# Substitutions in a minibinder against a GST C-terminal domain-containing protein

The target is a GST C-terminal domain-containing protein from Gammaproteobacteria.

Target sequence: MQPKGHKALAIMEQALGQHDYLVGNELTLADISLYAYTHVADEGGFDLNLYPNIQAWCQRIQNYPAYRSMVV

Starting minibinder: PINLTAEELRREFGDDVEFVVERGAEGLLRIRRRLVPVPVEREFEIEADRLSIQAGRHRMFFPVALRREDVIELLRAHAEAAREFFGPNQ

Predicted starting complex, target first:
């Protein structure tokens, strides 16, 4: 039985090869929902170096106007 | 202000997701969601022009204005994502 996260990452990688965001070229709730899990996916044992489009997507979200994050 | 209760969310998601729904000042809607049996928690705060999501020690802020339907869609997409990354059912 394979980890579900690997399949999800592969599907995301393919989509992000065609658009800047998961559904198209605009940030949607799909991106927001998946980004919350994807940016810590390496803590679950997944090697994000295998997913360059996902890495670029994370950078786009981190640079999205008025996006912020903080450690609480 | 968004009108949404824990009972309405429980009907939308069933028994494998627990919700605590609170309201704060100025229309703030706070939703704490925990998956069962894998205890993956998230806290969502929805304000007029901002969504924040807390995951562990990180809180992320997105400049979006959500309607009631958007909150339900967000919670559904977020629960599906959690199951994809953490594998909650075997």
């Amino acid at each position: 039985m394979q980890p579900k996260g690997h399949k999800a990452l592969a599907i995301m990688e393919q989509a992000l090869g065609q658009h800047d965001y998961l559904v198209g070229n605009e940030l949607t709730l799909a991106d927001i929902s998946l980004y919350a899990y994807t940016h810590v996916a390496d803590e679950g044992g997944f090697d994000l170096n295998l997913y360059p489009n996902i890495q670029a997507w994370c950078q786009r979200i981190q640079n999205y106007p008025a996006y912020r994050s903080m450690v609480v | 202000p968004i009108n949404l209760t824990a009972e309405e969310l429980r009907r939308e998601f069933g028994d494998d997701v627990e919700f605590v729904v609170e309201r704060g000042a100025e229309g703030l809607l706070r939703i704490r969601r925990r998956l069962v049996p894998v205890p993956v928690e998230r806290e969502f705060e929805i304000e007029a022009d901002r969504l924040s999501i807390q995951a562990g020690r990180h809180r992320m802020f997105f400049p979006v204005a959500l309607r009631r339907e958007d909150v339900i869609e967000l919670l559904r997409a977020h629960a599906e994502a959690a199951r994809e990354f953490f594998g909650p059912n075997q």

All structures and binding outcomes here are computed rather than measured.

## A82S

In sum, A82S is predicted to be a neutral change relative to the parent, the best design so far, which here is the starting sequence. Ala82, in the binder's second helix, rests against target Tyr37, whereas serine finds no lasting partner. Binder Arg33 and His78 also lose their hydrogen bonds to that tyrosine, and Ala81 loses contact with it. New packing, of binder Phe62 against target Tyr35 and binder Leu74 against target Ser33, may compensate. The serine is not kept.

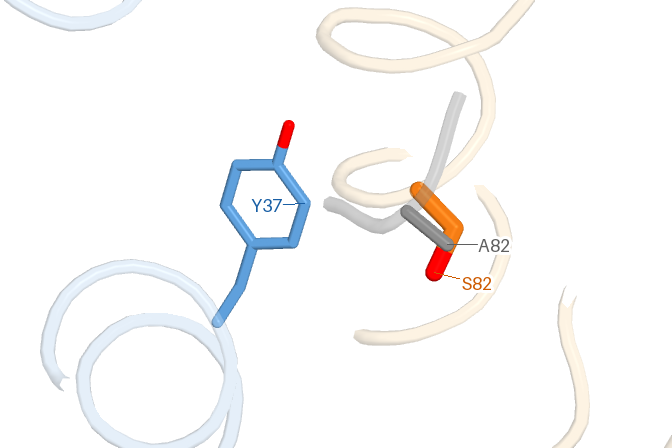
A82S, with the old side chain in gray, the new one in orange and target Tyr37 in blue. Dashes in these pictures mark polar contacts in a single prediction; the description keeps to bonds found in a majority of the models.

## A77L

For A77L, the computed verdict on binding is favorable. Ala77, also in the second helix, only grazes target Ser33, while leucine reaches target Leu29. The likely explanation is that the longer side chain buries hydrophobic surface beyond the reach of a methyl group. This candidate becomes the parent.

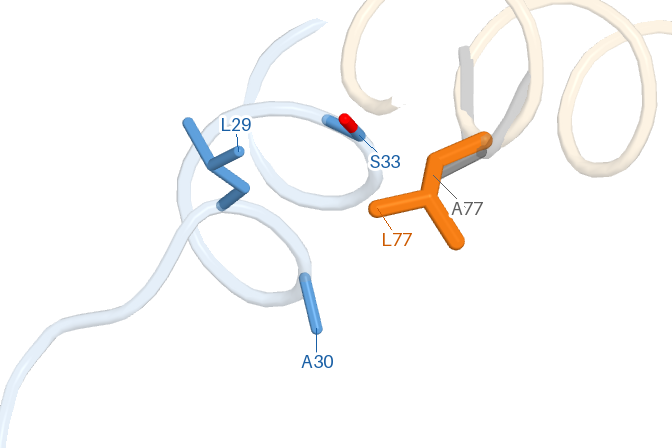
A77L beside target Leu29, Ala30 and Ser33.

## H58L + H78V

Following H58L + H78V, the target is expected to be bound far more weakly than by the parent. His58, on the binder's fifth strand, lies against target Val40 in the parent and hydrogen-bonds to target Glu43. Binder His78, in the second helix, contacts target Ser33 and Tyr37, with a backbone hydrogen bond to the latter.

The candidate cannot be placed reliably on the target, so there are no new contacts to read. One or both sites may need a polar side chain, but the pair does not tell us which. Both substitutions are dropped.

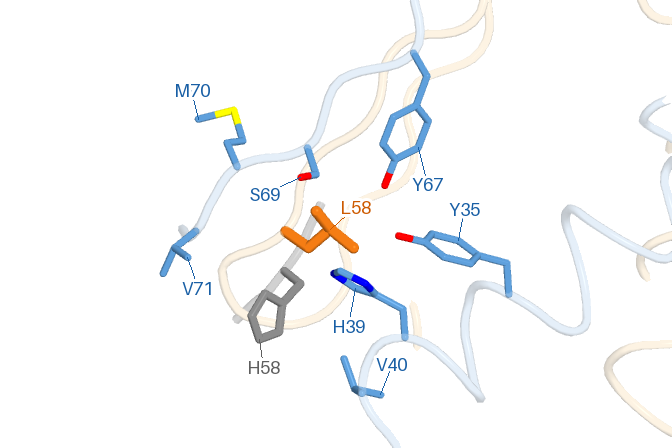
H58L laid onto the parent's pose, among target residues including His39, Val40 and Ser69.

## F62I + P88A

The binder is changed by F62I + P88A, and what follows is a severe impairment of predicted binding. In the parent, Phe62 on the fifth strand sits against target Ile32 and Tyr67, while binder Pro88, in a loop, merely brushes target Lys4. No convincing complex emerges for the candidate. I suspect position 62, since a β-branched isoleucine cannot reproduce a broad, flat ring, although removing the proline could also matter. The parent stands.

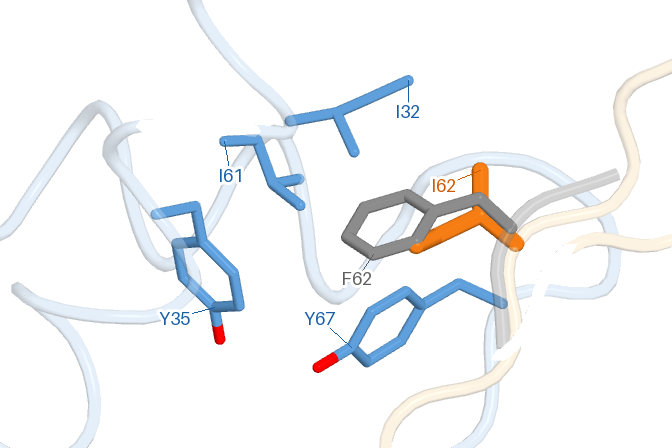
F62I with target Ile32, Tyr35, Ile61 and Tyr67.

## F62Q

With F62Q, modelled binding goes down sharply. Again the binder has no trustworthy placement, and this time position 62 alone is responsible. Glutamine puts a flexible, polar amide where the phenyl ring meets target Ile32 and Tyr67. Taken with the isoleucine candidate, this suggests that the patch needs a large, nonpolar and probably aromatic partner. Phe62 stays.

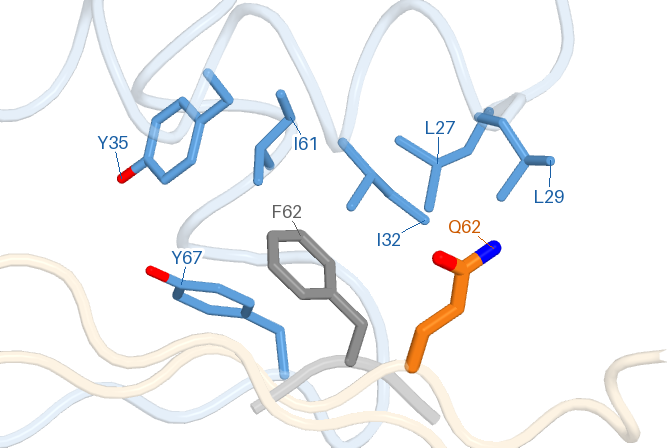
F62Q superimposed on the parent's pose, near target Ile32, Tyr35, Ile61 and Tyr67.

## H78D + E84L

Predicted binding after H78D + E84L is better than the parent's. Both positions are in the binder's second helix. Asp78 gives up the histidine's contact with target Ser33, keeps the packing and backbone hydrogen bond with target Tyr37, and adds a further hydrogen bond to that tyrosine. At position 84, glutamate's contact with target Ala8 gives way to a main-chain hydrogen bond between the leucine and target Gly5, a bond also seen in the starting design.

Elsewhere, binder Leu74 regains target Leu29, binder Ile53 leaves target Ala36, and binder His58 loses its bond to target Glu43. A carboxylate is a good hydrogen-bond acceptor, and leucine may help settle the helix, so either substitution could account for the gain. Both are carried forward.

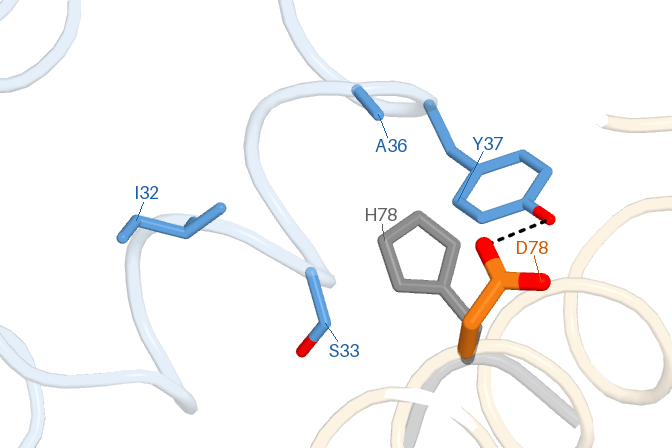
H78D with target Ile32, Ser33, Ala36 and Tyr37.

## R57Y

R57Y amounts to a neutral change in computed binding. Arg57, in the binder loop before the fifth strand, touches target Val71 and makes a main-chain hydrogen bond with target Val72. Tyrosine loses the former and preserves the latter, which suggests that the backbone matters more than the side chain here. The parent keeps its arginine.

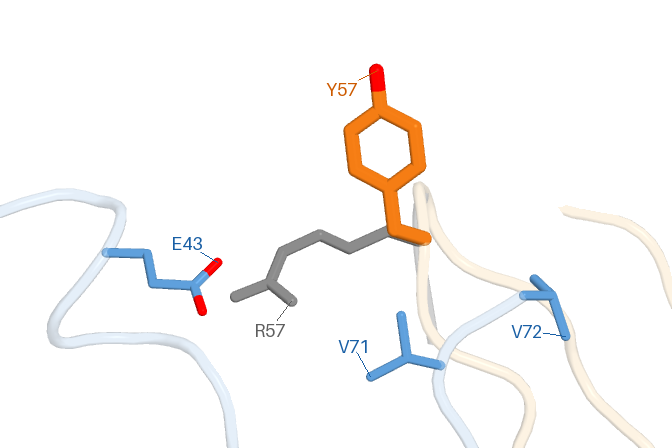
R57Y near target Glu43, Val71 and Val72.

## L51I

Looking at L51I, the predicted binding verdict is neutral. Leu51, on the binder's fourth strand, hardly reaches target Ile32. Isoleucine makes fuller contact, and binder Leu66 also picks up target Leu29. This looks like sensible hydrophobic packing, and the contacts do not explain why it brings no benefit. The substitution is left behind.

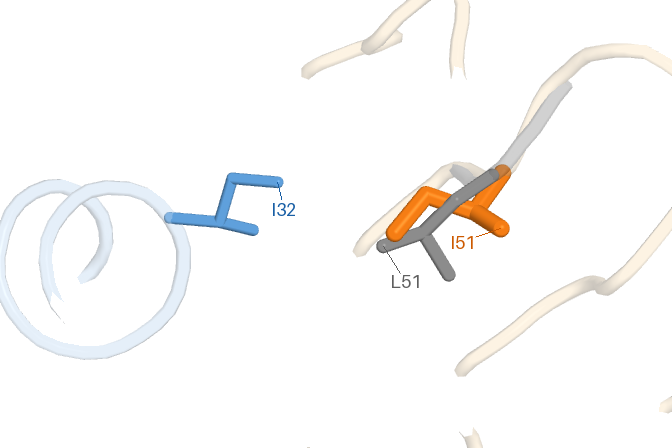
L51I next to target Ile32.

## R50M

Following R50M, the target is expected to be bound about as well as by the parent. Arg50, on the binder's fourth strand, holds its positive charge near target Arg68. Methionine removes that pairing but forms no persistent contact of its own. Perhaps the repulsion is small to begin with, as it often is between flexible, solvated side chains. The parent is unchanged.

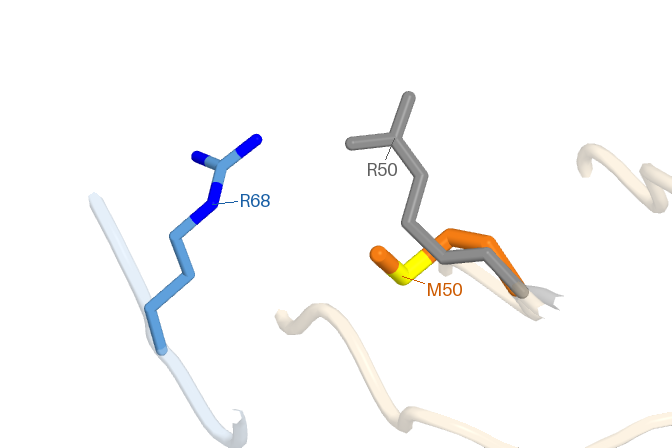
R50M and target Arg68.

## A82V

The binder next carries A82V, with no net effect on modelled binding. Valine leans on target Tyr37 as alanine does. Binder Phe62 gains contact with target Tyr35, while binder Asp78 loses its backbone hydrogen bond to Tyr37. Since serine is tolerated too, this helical position seems indifferent among the small side chains tried. Alanine remains.

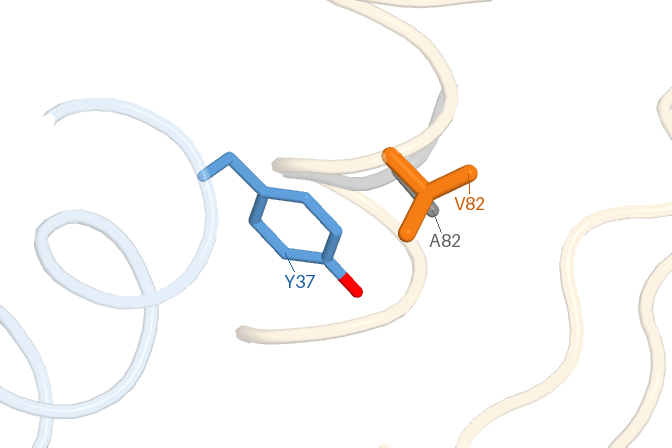
A82V beside target Tyr37.

## H58E

With H58E, predicted binding goes up. In the parent, His58 on the fifth strand lies against target Val40. Glutamate instead hydrogen-bonds to target His39 and fits against both His39 and Ser69, although binder Asp78 loses its backbone hydrogen bond to target Tyr37.

A carboxylate is a natural partner for an imidazole NH, so the gain plausibly comes from giving this position a polar interaction, which it has lacked since the bond to target Glu43 disappeared. This candidate is the new parent.

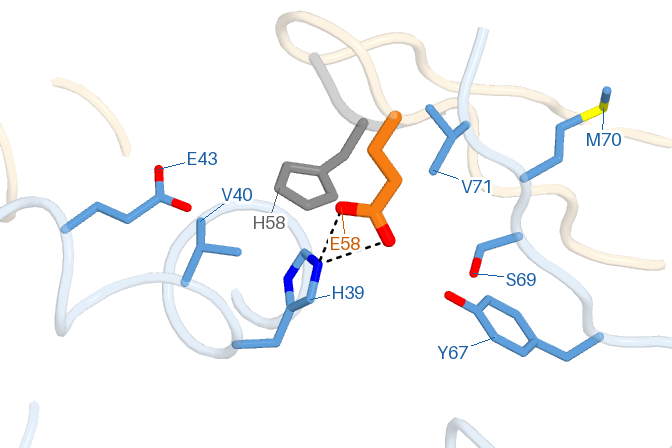
H58E among target residues including His39, Val40, Glu43 and Ser69.

## P63L

Computed binding after P63L is far worse than the parent's. Pro63, in the binder loop just past the fifth strand, nestles against target Tyr64 and Ala66. Leucine retains Ala66 and even adds a main-chain hydrogen bond with it, but loses Tyr64.

The effects spread: binder Gln54 parts from target Val72, binder Glu58 no longer packs against target His39, and binder Val64 leaves target Ile32. Proline restricts the backbone, and I infer that this helps hold the whole segment in position. The proline is retained.

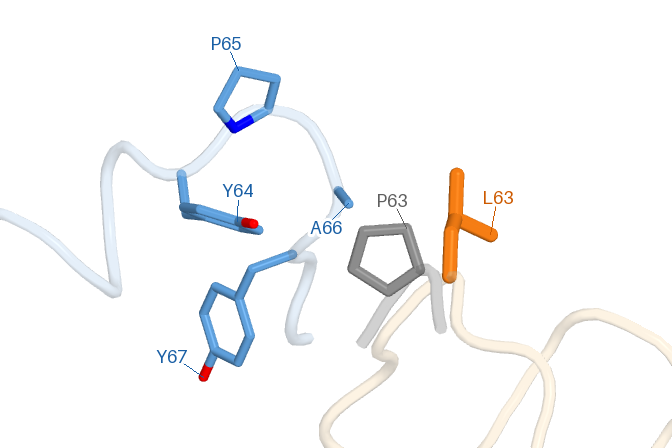
P63L with target Tyr64, Pro65, Ala66 and Tyr67.

## D70N + Q90F

Overall, D70N + Q90F is predicted to be neutral. Binder position 70, in the second helix, only skims target Leu29 as either aspartate or asparagine. At the binder's C terminus, Gln90 contacts target Lys4, whereas phenylalanine makes just a glancing approach to target Gln2. Packing is also lost between binder Leu51 and target Ile32, and between binder Glu58 and target His39. Both substituted sites appear peripheral, and neither change is kept.

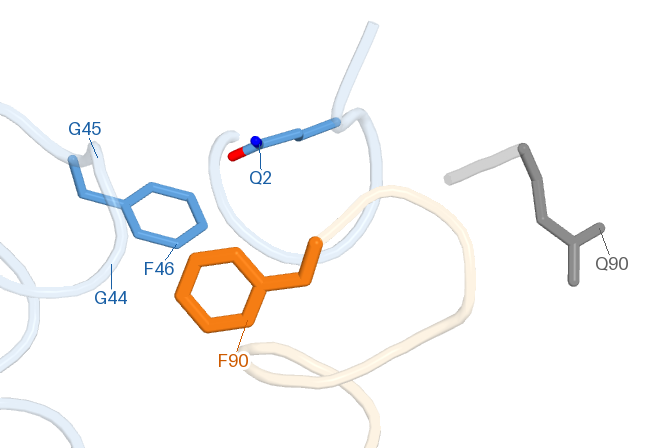
Q90F, with the parent laid onto the candidate's pose, near target Gln2, Gly44, Gly45 and Phe46.

## F86H

For F86H, the modelled verdict on binding is neutral. Phe86, late in the binder's second helix, touches target Tyr37, and histidine does the same. A smaller, more polar ring apparently suffices for this contact but offers no advantage, so the parent stands.

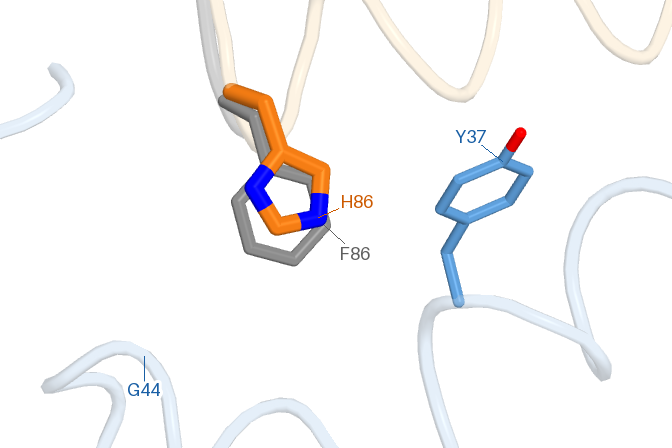
F86H with target Tyr37 and Gly44.

## V64I

After V64I, the binder is expected to hold the target about as well as the parent does. Either side chain at this binder loop position meets target Ile32, and the candidate loses the contact between binder Glu58 and target Ser69. There seems to be room for the extra carbon, but no new partner for it. Valine stays.

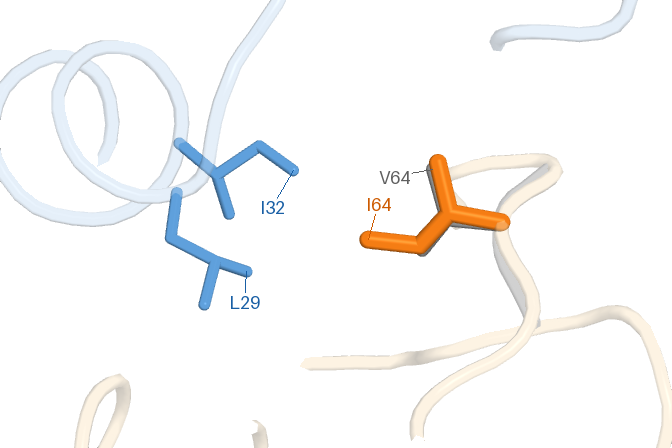
V64I beside target Leu29 and Ile32.

## V40T + D78E

The binder is changed by V40T + D78E, and no net effect on binding is predicted. On the binder's third strand, threonine keeps the contact that the similarly shaped Val40 makes with target Tyr37. In the second helix, Glu78 preserves aspartate's packing and hydrogen bond with that tyrosine and also reaches target Ser33. Either acid seems to serve, though opposing effects of the two substitutions cannot be excluded. Neither is carried forward.

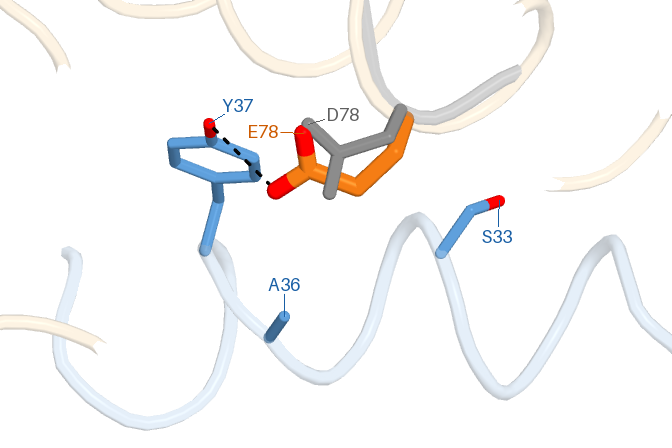
D78E with target Ser33, Ala36 and Tyr37.

## R33M

With R33M, computed binding stays put. Arg33, on the binder's second strand, hydrogen-bonds to target Tyr37, while methionine has no stable contact with the target. Binder Asp78 recovers its backbone hydrogen bond to Tyr37, and binder Leu84 loses contact with target Lys4. The arginine's bond may be dispensable because the tyrosine remains well engaged by other residues. The parent is retained.

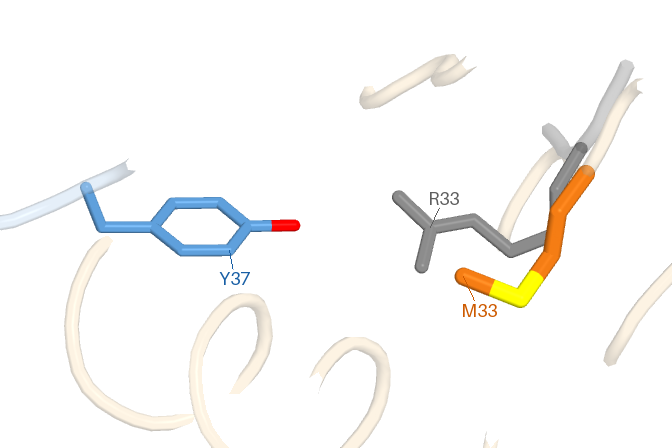
R33M near target Tyr37.

## F85V

Predicted binding after F85V is worse than the parent's. Phe85, in the binder's second helix, spans target Leu9, Tyr37 and Phe46, and of these valine reaches only Tyr37. Binder Leu84 also loses its main-chain bond with target Gly5, and binder Glu58 its packing against target His39 and Ser69. A new contact between binder Phe86 and target Gly44 does not make up the difference. Valine probably leaves a hydrophobic site underfilled, and Phe85 is kept.

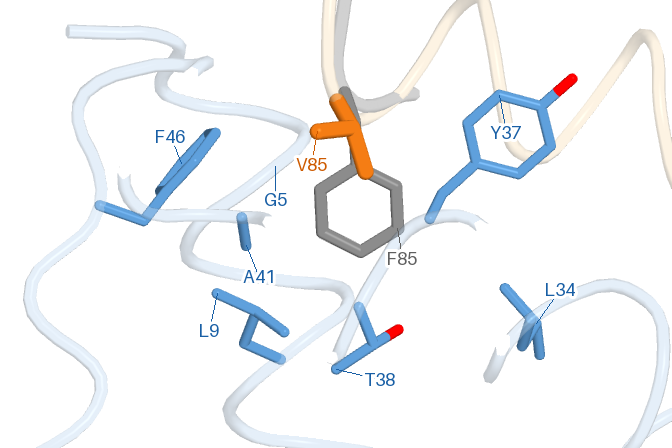
F85V among target residues including Leu9, Tyr37 and Phe46.

## H58E + A77L + H78D + E84L

The best design overall carries H58E + A77L + H78D + E84L. It is predicted to bind far better than the starting minibinder, and its interface is modelled with confidence.

Final sequence: PINLTAEELRREFGDDVEFVVERGAEGLLRIRRRLVPVPVEREFEIEADRLSIQAGRERMFFPVALRREDVIELLRLDAEAARLFFGPNQ

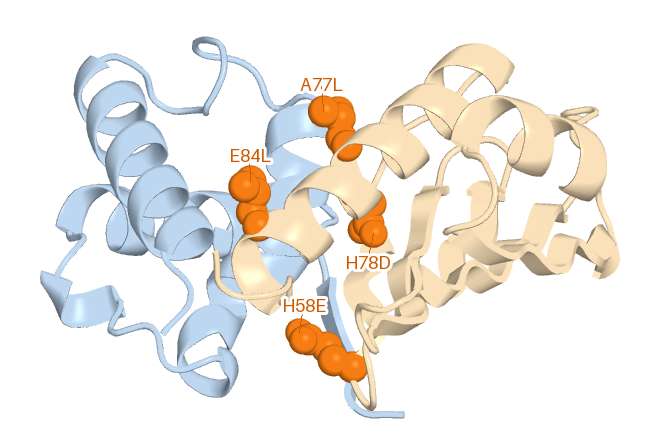
The final complex, with the target in pale blue, the binder in pale orange and the side chains that differ from the start as orange spheres.

## What this target wants from a binder

The predictions favor a binder that pairs a strand with the target's C-terminal strand and lays a helix across target Leu29 and Tyr37. Binder Arg57, Arg59 and Phe61 make main-chain hydrogen bonds with target Val72, Met70 and Arg68, respectively, while binder Met60 lies against target Tyr35, Ala36, His39 and Tyr67. Along this binder segment, the preferred residues are glutamate at 58 facing target His39, phenylalanine at 62 against target Ile32 and Tyr67, and proline at 63.

On the binder's helix, the predictions favor leucine at 77 to reach target Leu29, and phenylalanine at 85 to bridge target Leu9, Tyr37 and Phe46. They also favor an acid at 78, hydrogen-bonded to target Tyr37, together with leucine at 84, although those contributions are not separated.

The changes to avoid, by the same predictions, are replacing the ring at binder position 62 or 85 with a smaller side chain, giving up Pro63, and making 58 and 78 aliphatic together. The substitutions tried at binder positions 33, 40, 50, 51, 57, 64, 70, 82, 86 and 90 leave predicted binding about the same, so an added contact or a relieved charge pairing is not in itself a reason to expect a gain.